Substitutions in a nanobody designed against an AlpA family phage regulatory protein

The target is an AlpA family phage regulatory protein from Alphaproteobacteria: MISEHVFNDGFVRLSSILGPDGPIPISRSSWWQGVRDGRFPAPLKIGPRTTVWRVSEVSALIDQLQDEIVPHNDQNSPPANSSELKEG

The starting nanobody, numbered sequentially rather than by an antibody scheme, is: QVQLQESGGGSVQAGGSLRLSCVASGSTSSIRSMDWYRQAPGKQRELVAGILFNGSAGYGDFVKGRFTISRDNAKNTVYLQMDSLKPEDTAVYYCAATGDNSDDDDYDYWGHGTQVTVSS

Structure prediction before any mutation:
């Protein structure tokens, strides 16, 4: 693995992570809770209105989530109620 | 809900310094960012600086290192330290906050503003 690149590994906006077909399709509020809890990568600002995540850190999260998939007990919880997340 | 209250504005001569404060109160646990905007008479408001709950901060190009945004999470307070002030910094400065459910372009809460006047 090359860890000392001359180039950045790239950045993505939240819409690329969560979007309709994004790799981690959860609610926006669930994502930010994960960031606060340390479960998801920390964001950084590259401008006063521009919040991004490093592609490598999002990819590592995806790998971690795939490693946590267990066919038996880890999927016994129902999905979060999307109406609670969408409606105020 | 959340209320935002700015303070620290006032009059200062060019080259001087001011520190603005924005205190958030109410249901603040879902606030992911707090930003400073300013608006001079007859001009559109412009974003001065923004800061995330984790301390990551960004600045408008016109700031050029003269302003520093910081936060004290224990006090639910964000500060804007303004140094080397110029007459063009004269404006009403507003605090704005974005909650977890809102897009980056939306501000859920706004303060009332505090006047900064820089005389030559």
């Amino acid at each position: 693995m090359i860890s000392e690149h001359v180039f950045n590994d790239g950045f993505v906006r939240l819409s690329s992570i969560l979007g309709p077909d994004g790799p981690i399709p959860i609610s926006r509020s669930s994502w930010w809770q994960g960031v606060r809890d340390g479960r998801f990568p920390a964001p950084l600002k590259i401008g006063p209105r521009t919040t991004v995540w490093r592609v490598s850190e999002v990819s590592a999260l995806i790998d971690q989530l795939q490693d946590e998939i267990v066919p038996h007990n880890d999927q016994n919880s129902p999905p979060a109620n999307s109406s609670e997340l969408k409606e105020g | 809900q959340v209320q935002l209250q700015e303070s620290g504005g006032g009059s200062v001569q060019a080259g001087g310094s001011l520190r603005l404060s924005c205190v958030a109160s109410g249901s603040t646990s879902s606030i992911r960012s707090m930003d400073w905007y300013r608006q001079a008479p007859g001009k559109q408001r412009e974003l001065v600086a923004g800061i995330l709950f984790n301390g990551s901060a960004g600045y408008g190009d016109f700031v050029k290192g003269r302003f520093t945004i910081s936060r004290d999470n224990a006090k639910n307070t964000v500060y804007l330290q303004m140094d080397s002030l110029k007459p063009e910094d004269t404006a009403v400065y507003y605090c704005a906050a974005t909650g977890d459910n809102s897009d980056d372009d939306d501000y859920d809460y706004w303060g009332h503003g505090t006047q900064v006047t820089v005389s030559s």

Nothing here has been measured, and every structure and outcome is a computed prediction.

The first mutant is Ser33→Glu, in CDR1, where the serine makes no consistent contact with the target. It outperforms the starting design in silico. The glutamate lies against the target's Lys45 and Arg49 and forms salt bridges with both. The binder's Asp35 and Tyr107 also engage Arg49, while its Asp104 loses a salt bridge to target Arg13. The likely explanation is that a longer, acidic side chain reaches positive charges that serine leaves unused. This mutant becomes the template, the best design so far and the one on which new substitutions are made.

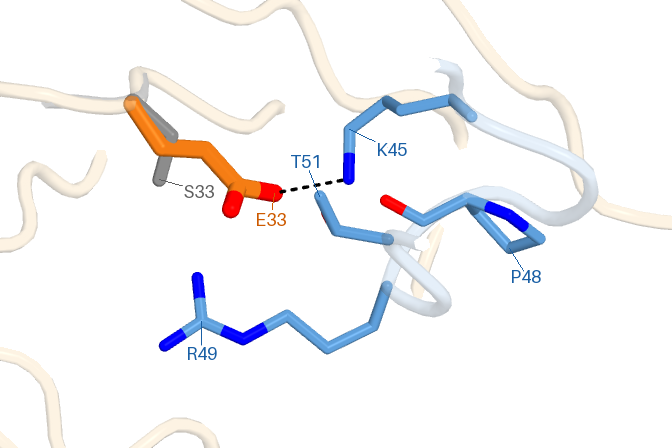
Ser33→Glu with target Lys45, Pro48, Arg49 and Thr51, showing the old side chain in gray, the new one in orange and the target's residues in blue. Throughout, dashed lines are the polar contacts of just the one model drawn; the discussion ignores those that don't recur across predictions.

Ile51→Gln changes a CDR2 residue that only grazes target Lys45. The predicted effect is neutral, so the template stays. Glutamine is just as peripheral, and although the binder's Glu33 no longer lies closely against Lys45, that carries no apparent cost.

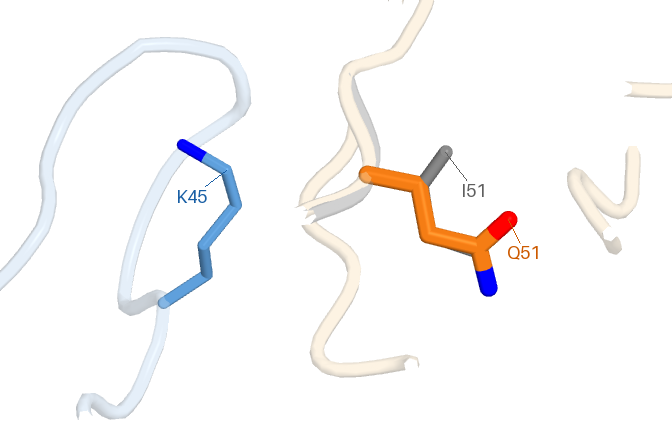
Ile51→Gln next to target Lys45.

Gly58→Thr adds a side chain where CDR2 passes lightly over the target's Lys45, Gly47 and Pro48. The mutant comes out far behind in the prediction. Threonine does press against Lys45 and Gly47, but the binder's Asp35 and framework Leu47 both lose contact with target Arg49, and Asp104 returns to target Arg13. My inference is that there is little room here, and the added bulk shifts the binder on the target.

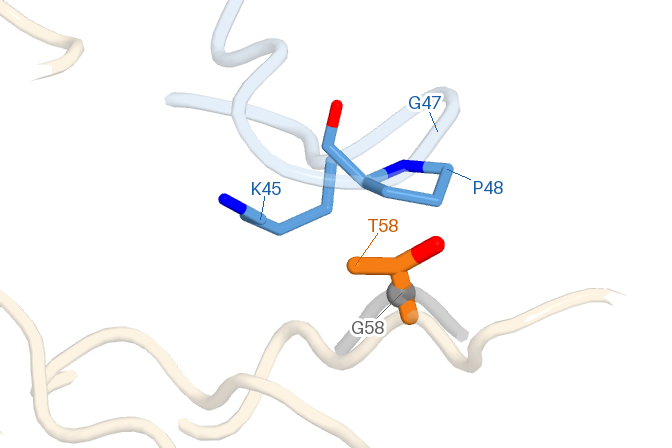
Gly58→Thr with target Lys45, Gly47 and Pro48.

In CDR3, Ser102→Gln replaces a serine at the fringe of target Arg28. It performs on a par with the template in silico and is not kept. Glutamine gets no better hold on the arginine. Elsewhere, the binder's Asp104 regains target Arg13 and its Asn54 loosens against target Pro43, with no net effect.

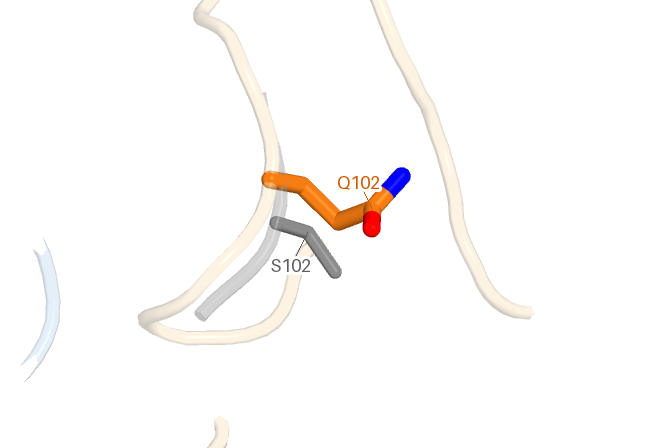
Ser102→Gln, with no target residue near enough to be drawn.

Leu52→Asn + Gly58→Thr + Ser102→Phe combines the two positions just tested with CDR2's Leu52, which rests on target Pro43 and Lys45. The predicted effect is strongly negative, and no reliable bound arrangement emerges. Thr58 is already costly alone, and a polar asparagine may be a poor match for the proline ring and the lysine's hydrocarbon stem, but the three contributions cannot be separated.

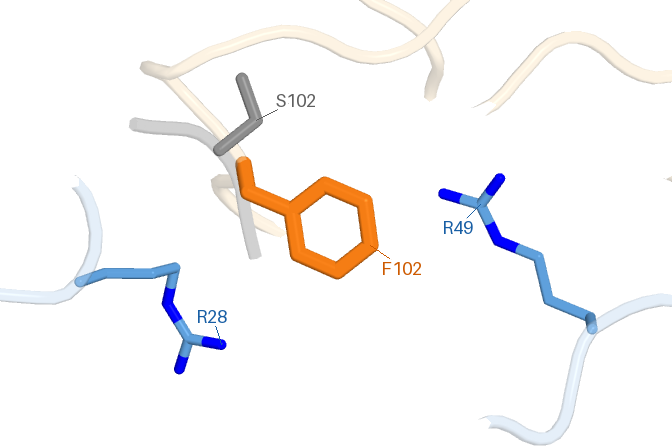
Ser102→Phe laid onto the template's pose, with target Arg28 and Arg49.

Next is Ile31→Tyr + Ala57→Gln + Gly58→Met. The backbone of Ile31, in CDR1, hydrogen bonds to target Arg36, while Ala57 and Gly58 skim target Lys45. This mutant underperforms badly in silico. Tyr31 loses the hydrogen bond, Gln57 finds no regular partner, and Met58 lies along the target's Lys45, Ile46 and Gly47. The binder's Asp35 and Leu47 let go of target Arg49, just as with Thr58. That suggests crowding at position 58 again, though the other substitutions may share the blame.

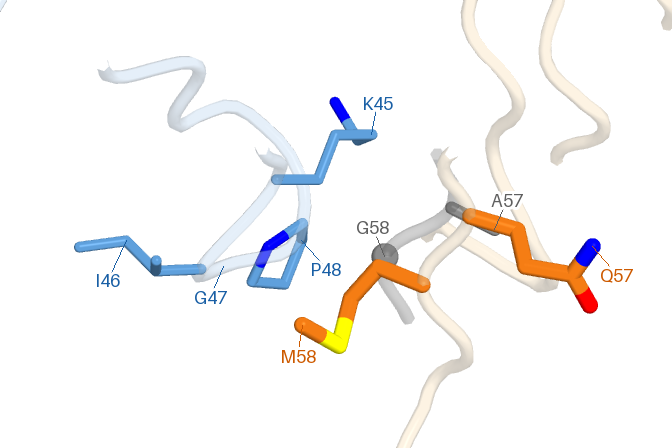
Gly58→Met and Ala57→Gln with target Lys45, Ile46, Gly47 and Pro48.

Ser30→Lys + Arg32→Ile + Phe53→Asp alters the part of the binder facing a target helix. Ser30 is in marginal contact with target Arg36, and Arg32 leans on target Trp32 while sitting near the like charges of Arg28 and Arg49. Phe53, in CDR2, covers the target's Trp32, Val35 and Arg36. The combination is predicted to destabilize the complex. Ile32 still reaches the tryptophan and Lys30 remains peripheral, but Asp53 retains only a faint contact with Arg36. Losing the aromatic ring from this largely nonpolar patch plausibly outweighs any relief of charge repulsion.

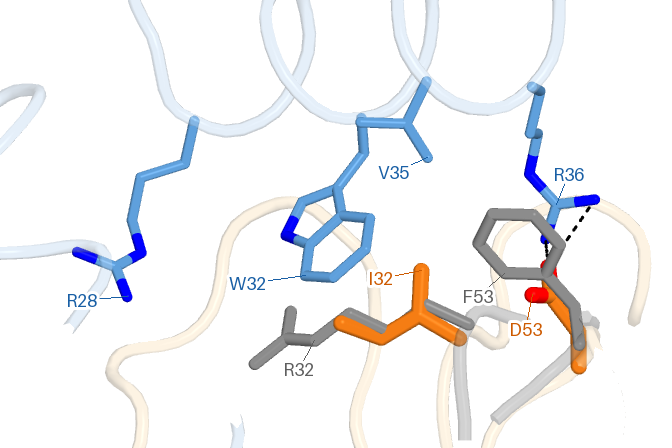
Arg32→Ile and Phe53→Asp with target Arg28, Trp32, Val35 and Arg36.

Arg32→Leu + Phe53→Leu + Gly58→Val puts aliphatic side chains in place of both those partners of target Trp32, and of the glycine beside target Gly47. The prediction leaves it far behind the template, without a dependable pose. Valine is branched like threonine and could crowd the same spot, so the result says little about either leucine.

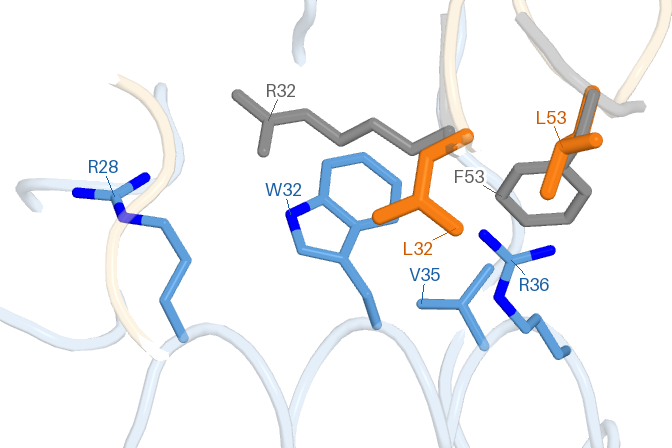
Phe53→Leu and Arg32→Leu laid onto the template's pose, with target Arg28, Trp32, Val35 and Arg36.

Ser102→Thr adds a methyl group to the serine that brushes target Arg28. The predicted effect is negligible, and the template is unchanged. Threonine stays at the edge of the interface, and the binder's Tyr107 drops its hydrogen bond to target Arg49 without evident penalty. Position 102 seems indifferent among the polar residues tried.

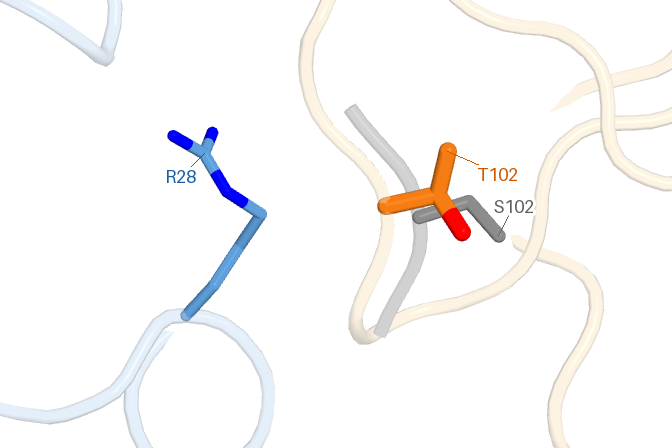
Ser102→Thr near target Arg28.

Tyr59→Asp replaces a CDR2 tyrosine that has only glancing contact with target Gly47 and Pro48. It is predicted to destabilize the complex severely, and the binder cannot be placed with confidence. Such light contacts do not explain so large a loss. Possibly a charge is unwelcome beside the proline, or aspartate disturbs the binder's own strand.

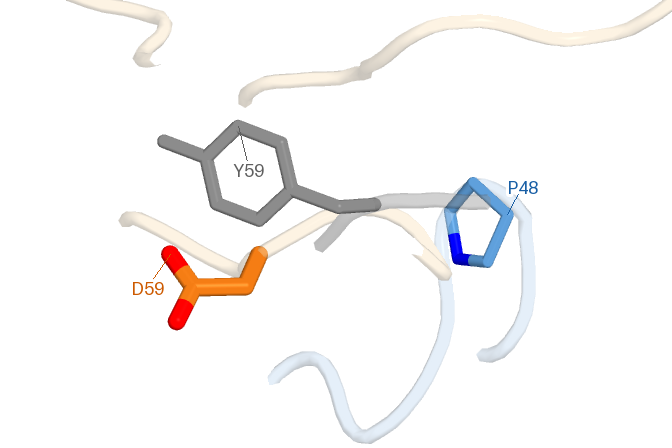
Tyr59→Asp laid onto the template's pose, with target Pro48.

In Ser29→Gln + Arg32→Tyr + Phe53→Leu, all three original residues face the target helix. The binder's Ser29 hydrogen bonds through its backbone to target Arg36, and Arg32 and Phe53 share target Trp32. The mutant underperforms by a wide margin in silico and yields no trustworthy pose. Gly58 is intact this time, so the result points to the helix-facing group as sensitive, without singling out one member.

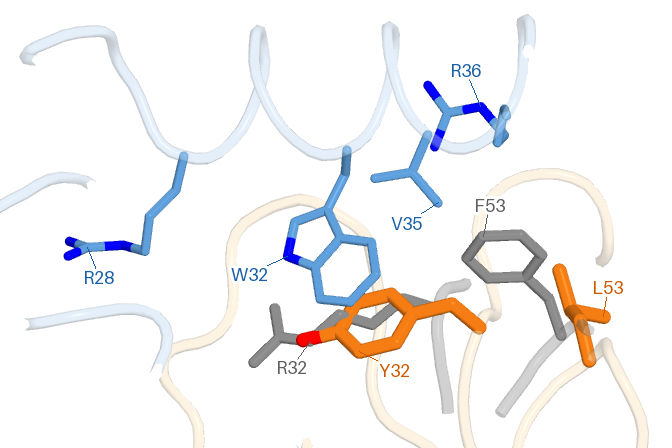
Arg32→Tyr and Phe53→Leu with target Arg28, Trp32, Val35 and Arg36.

Asp35→Phe + Phe53→Tyr + Tyr59→Leu changes the aspartate paired with target Arg49, the ring over target Trp32 and Val35, and the tyrosine near target Pro48. Its predicted effect is heavily negative, with the binder's placement unresolved. Phenylalanine cannot form the salt bridge and is much bulkier than aspartate, and the hydroxyl on Tyr53 may fit poorly, but neither is tested alone.

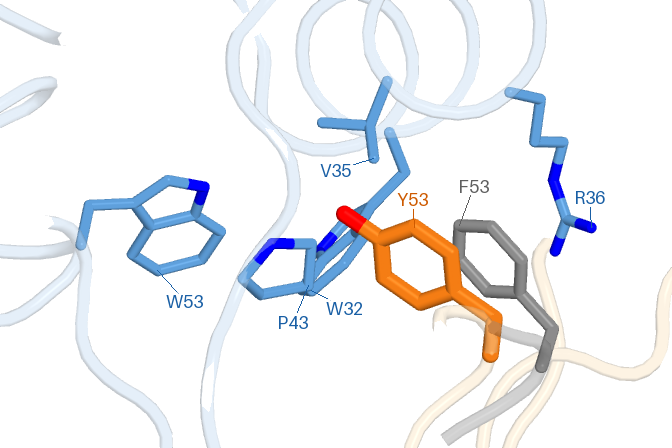
Phe53→Tyr laid onto the template's pose, with target Trp32, Val35, Arg36, Pro43 and Trp53.

Tyr59→Val + Thr98→Leu + Asn101→Gly pairs that same tyrosine with two CDR3 residues. Thr98 hydrogen bonds to target Arg49, and Asn101 to target Ser29. This mutant comes out ahead in the prediction and becomes the new template. Both hydrogen bonds disappear: Leu98 has no regular contact, Gly101 just skims the target's Arg28 and Ser29, and Val59 grazes Pro48. The binder's Asp35 and Tyr107 also lose their polar links to target Arg49, so the contacts do not account for the gain. Valine may suit the binder's strand, or glycine may ease the CDR3 turn, but no single substitution can be credited. The tyrosine is evidently dispensable in this combination, which suggests that the earlier trouble lay with aspartate itself.

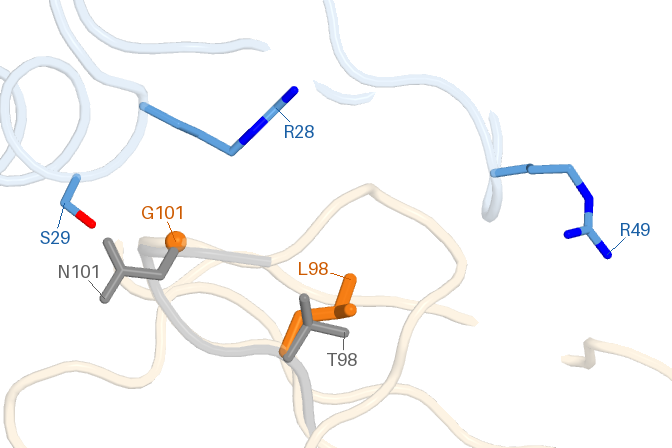
Asn101→Gly and Thr98→Leu with target Arg28, Ser29 and Arg49.

On the new template, Ser30→Asp changes the CDR1 serine at the margin of target Arg36. It comes out level in the prediction and is not adopted. The aspartate forms no salt bridge, a reminder that opposite charges need suitable geometry as well as proximity.

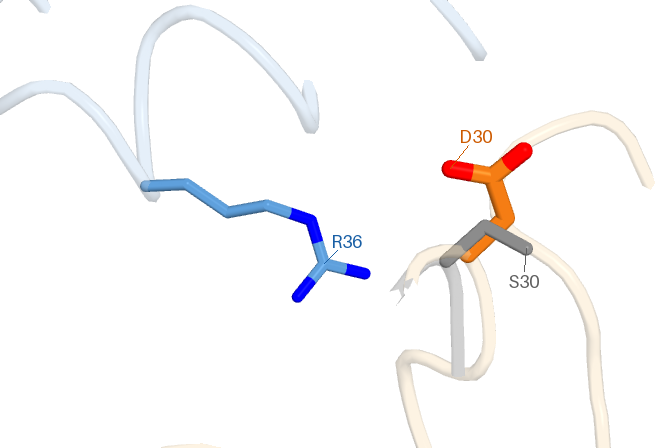
Ser30→Asp near target Arg36.

Asn54→Tyr enlarges a CDR2 residue that hydrogen bonds to the backbone of target Pro43. The predicted effect is negative. Tyrosine keeps a hydrogen bond to that backbone and adds contact with the target's Ala42 and Pro43, so the contacts alone give no reason for the drop. Perhaps the binder's tight turn accommodates asparagine more comfortably.

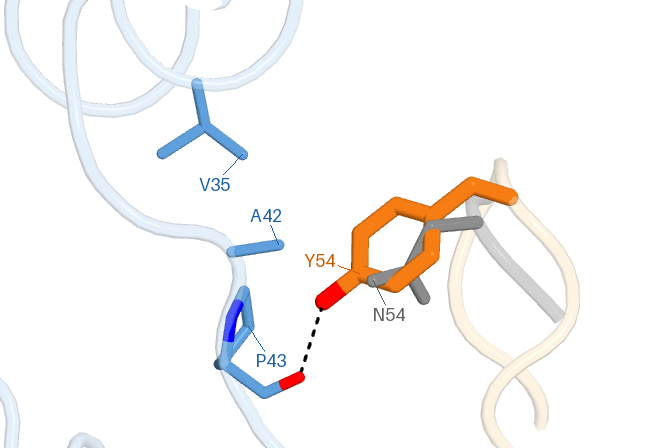
Asn54→Tyr with target Val35, Ala42 and Pro43.

Gly58→Thr now returns on the current template, where the glycine still lies lightly over target Lys45, Gly47 and Pro48. It underperforms in silico, though less severely than before. Threonine contacts the target's Lys45, Ile46 and Gly47 and even hydrogen bonds to the Gly47 backbone. A loss on two templates, despite added contacts, supports the idea that the binder needs to approach this strand closely.

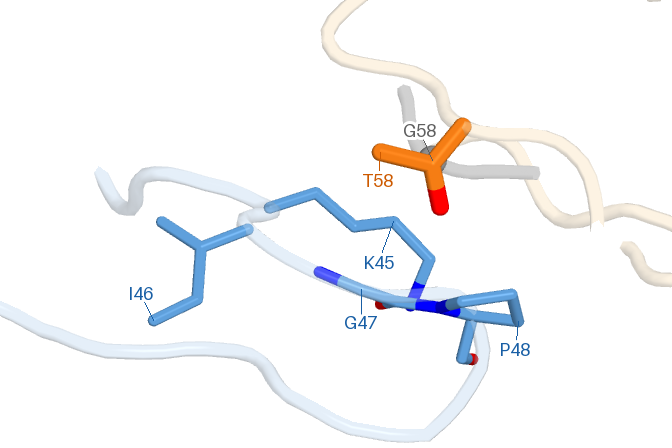
Gly58→Thr with target Lys45, Ile46, Gly47 and Pro48.

Ile51→Arg revisits the isoleucine that just reaches target Lys45. This substitution is predicted to destabilize the complex greatly. The arginine lies directly against the lysine, bringing two positive charges together. Since uncharged glutamine is tolerated here on the earlier template, repulsion or the extra length is a likelier cause than the loss of isoleucine.

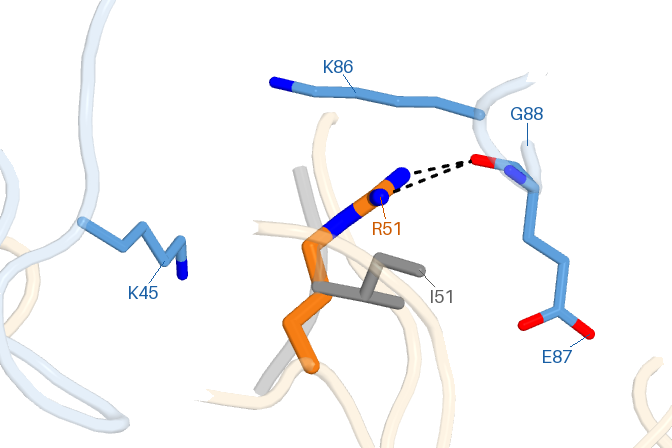
Ile51→Arg with target Lys45, Lys86, Glu87 and Gly88.

Asp103→Asn removes the charge from a CDR3 residue that forms a salt bridge with target Arg28. The mutant matches the template in silico and does not replace it. Asparagine hydrogen bonds to the same arginine, which apparently serves about as well.

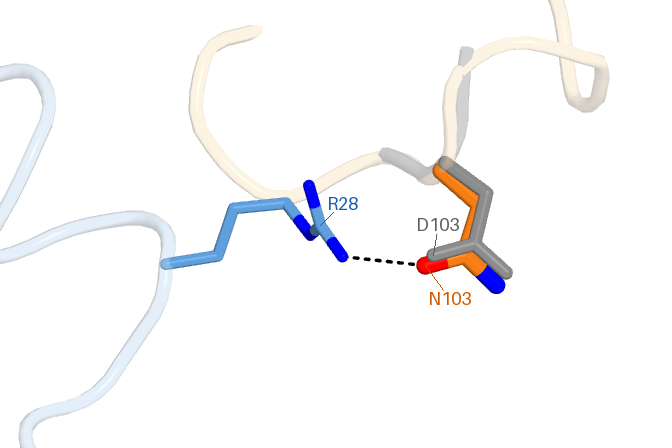
Asp103→Asn with target Arg28.

The best design overall carries Ser33→Glu + Tyr59→Val + Thr98→Leu + Asn101→Gly. It comes out far ahead of the starting nanobody in the prediction, with a confidently modelled interface.

Its sequence is: QVQLQESGGGSVQAGGSLRLSCVASGSTSSIREMDWYRQAPGKQRELVAGILFNGSAGVGDFVKGRFTISRDNAKNTVYLQMDSLKPEDTAVYYCAALGDGSDDDDYDYWGHGTQVTVSS

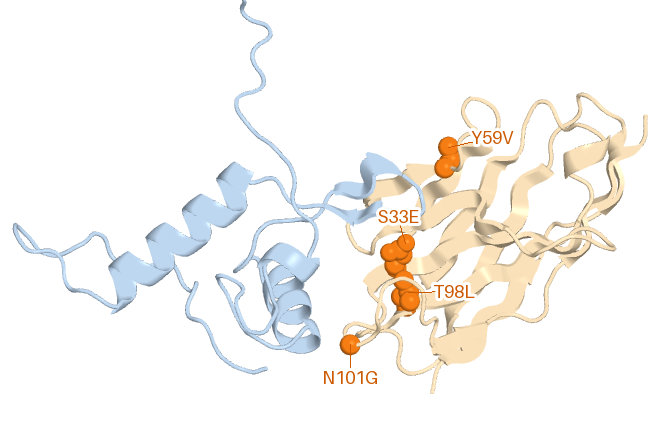
The final complex, with the target in pale blue, the binder in pale orange and the side chains that differ from the start as orange spheres.

For this target, the predictions favor a binder that combines well-placed acids with nonpolar cover. The clearest single gain is glutamate at binder position 33, which pairs with target Lys45 in the final design. The binder's Asp100 pairs with target Arg36 and rests on Trp32, while position 103 can meet target Arg28 with either aspartate or asparagine. An acid at peripheral position 30 adds nothing.

On the target helix, the modelled interface relies on the binder's Phe53 over Trp32, Val35 and Arg36, its Arg32 against Trp32, and backbone hydrogen bonds from its Ser29 and Ile31 to Arg36. Every mutant that replaces Phe53 falls behind, although always with other substitutions present. Along the target's strand and adjoining loops, the binder's Leu52 covers Pro43 and Lys45, its Leu47 covers Pro48 and Arg49, and its small polar Asn54 and Ser56 hydrogen bond to the backbone of Pro43 and Lys45, respectively.

The predictions also favor keeping glycine at binder position 58 and taking Val59, Leu98 and Gly101 as a set. They argue against arginine at 51, tyrosine at 54 and aspartate at 59. Extra contact alone is a poor guide, since the larger side chains at 51, 54 and 58 that add it all leave the predicted complex worse off.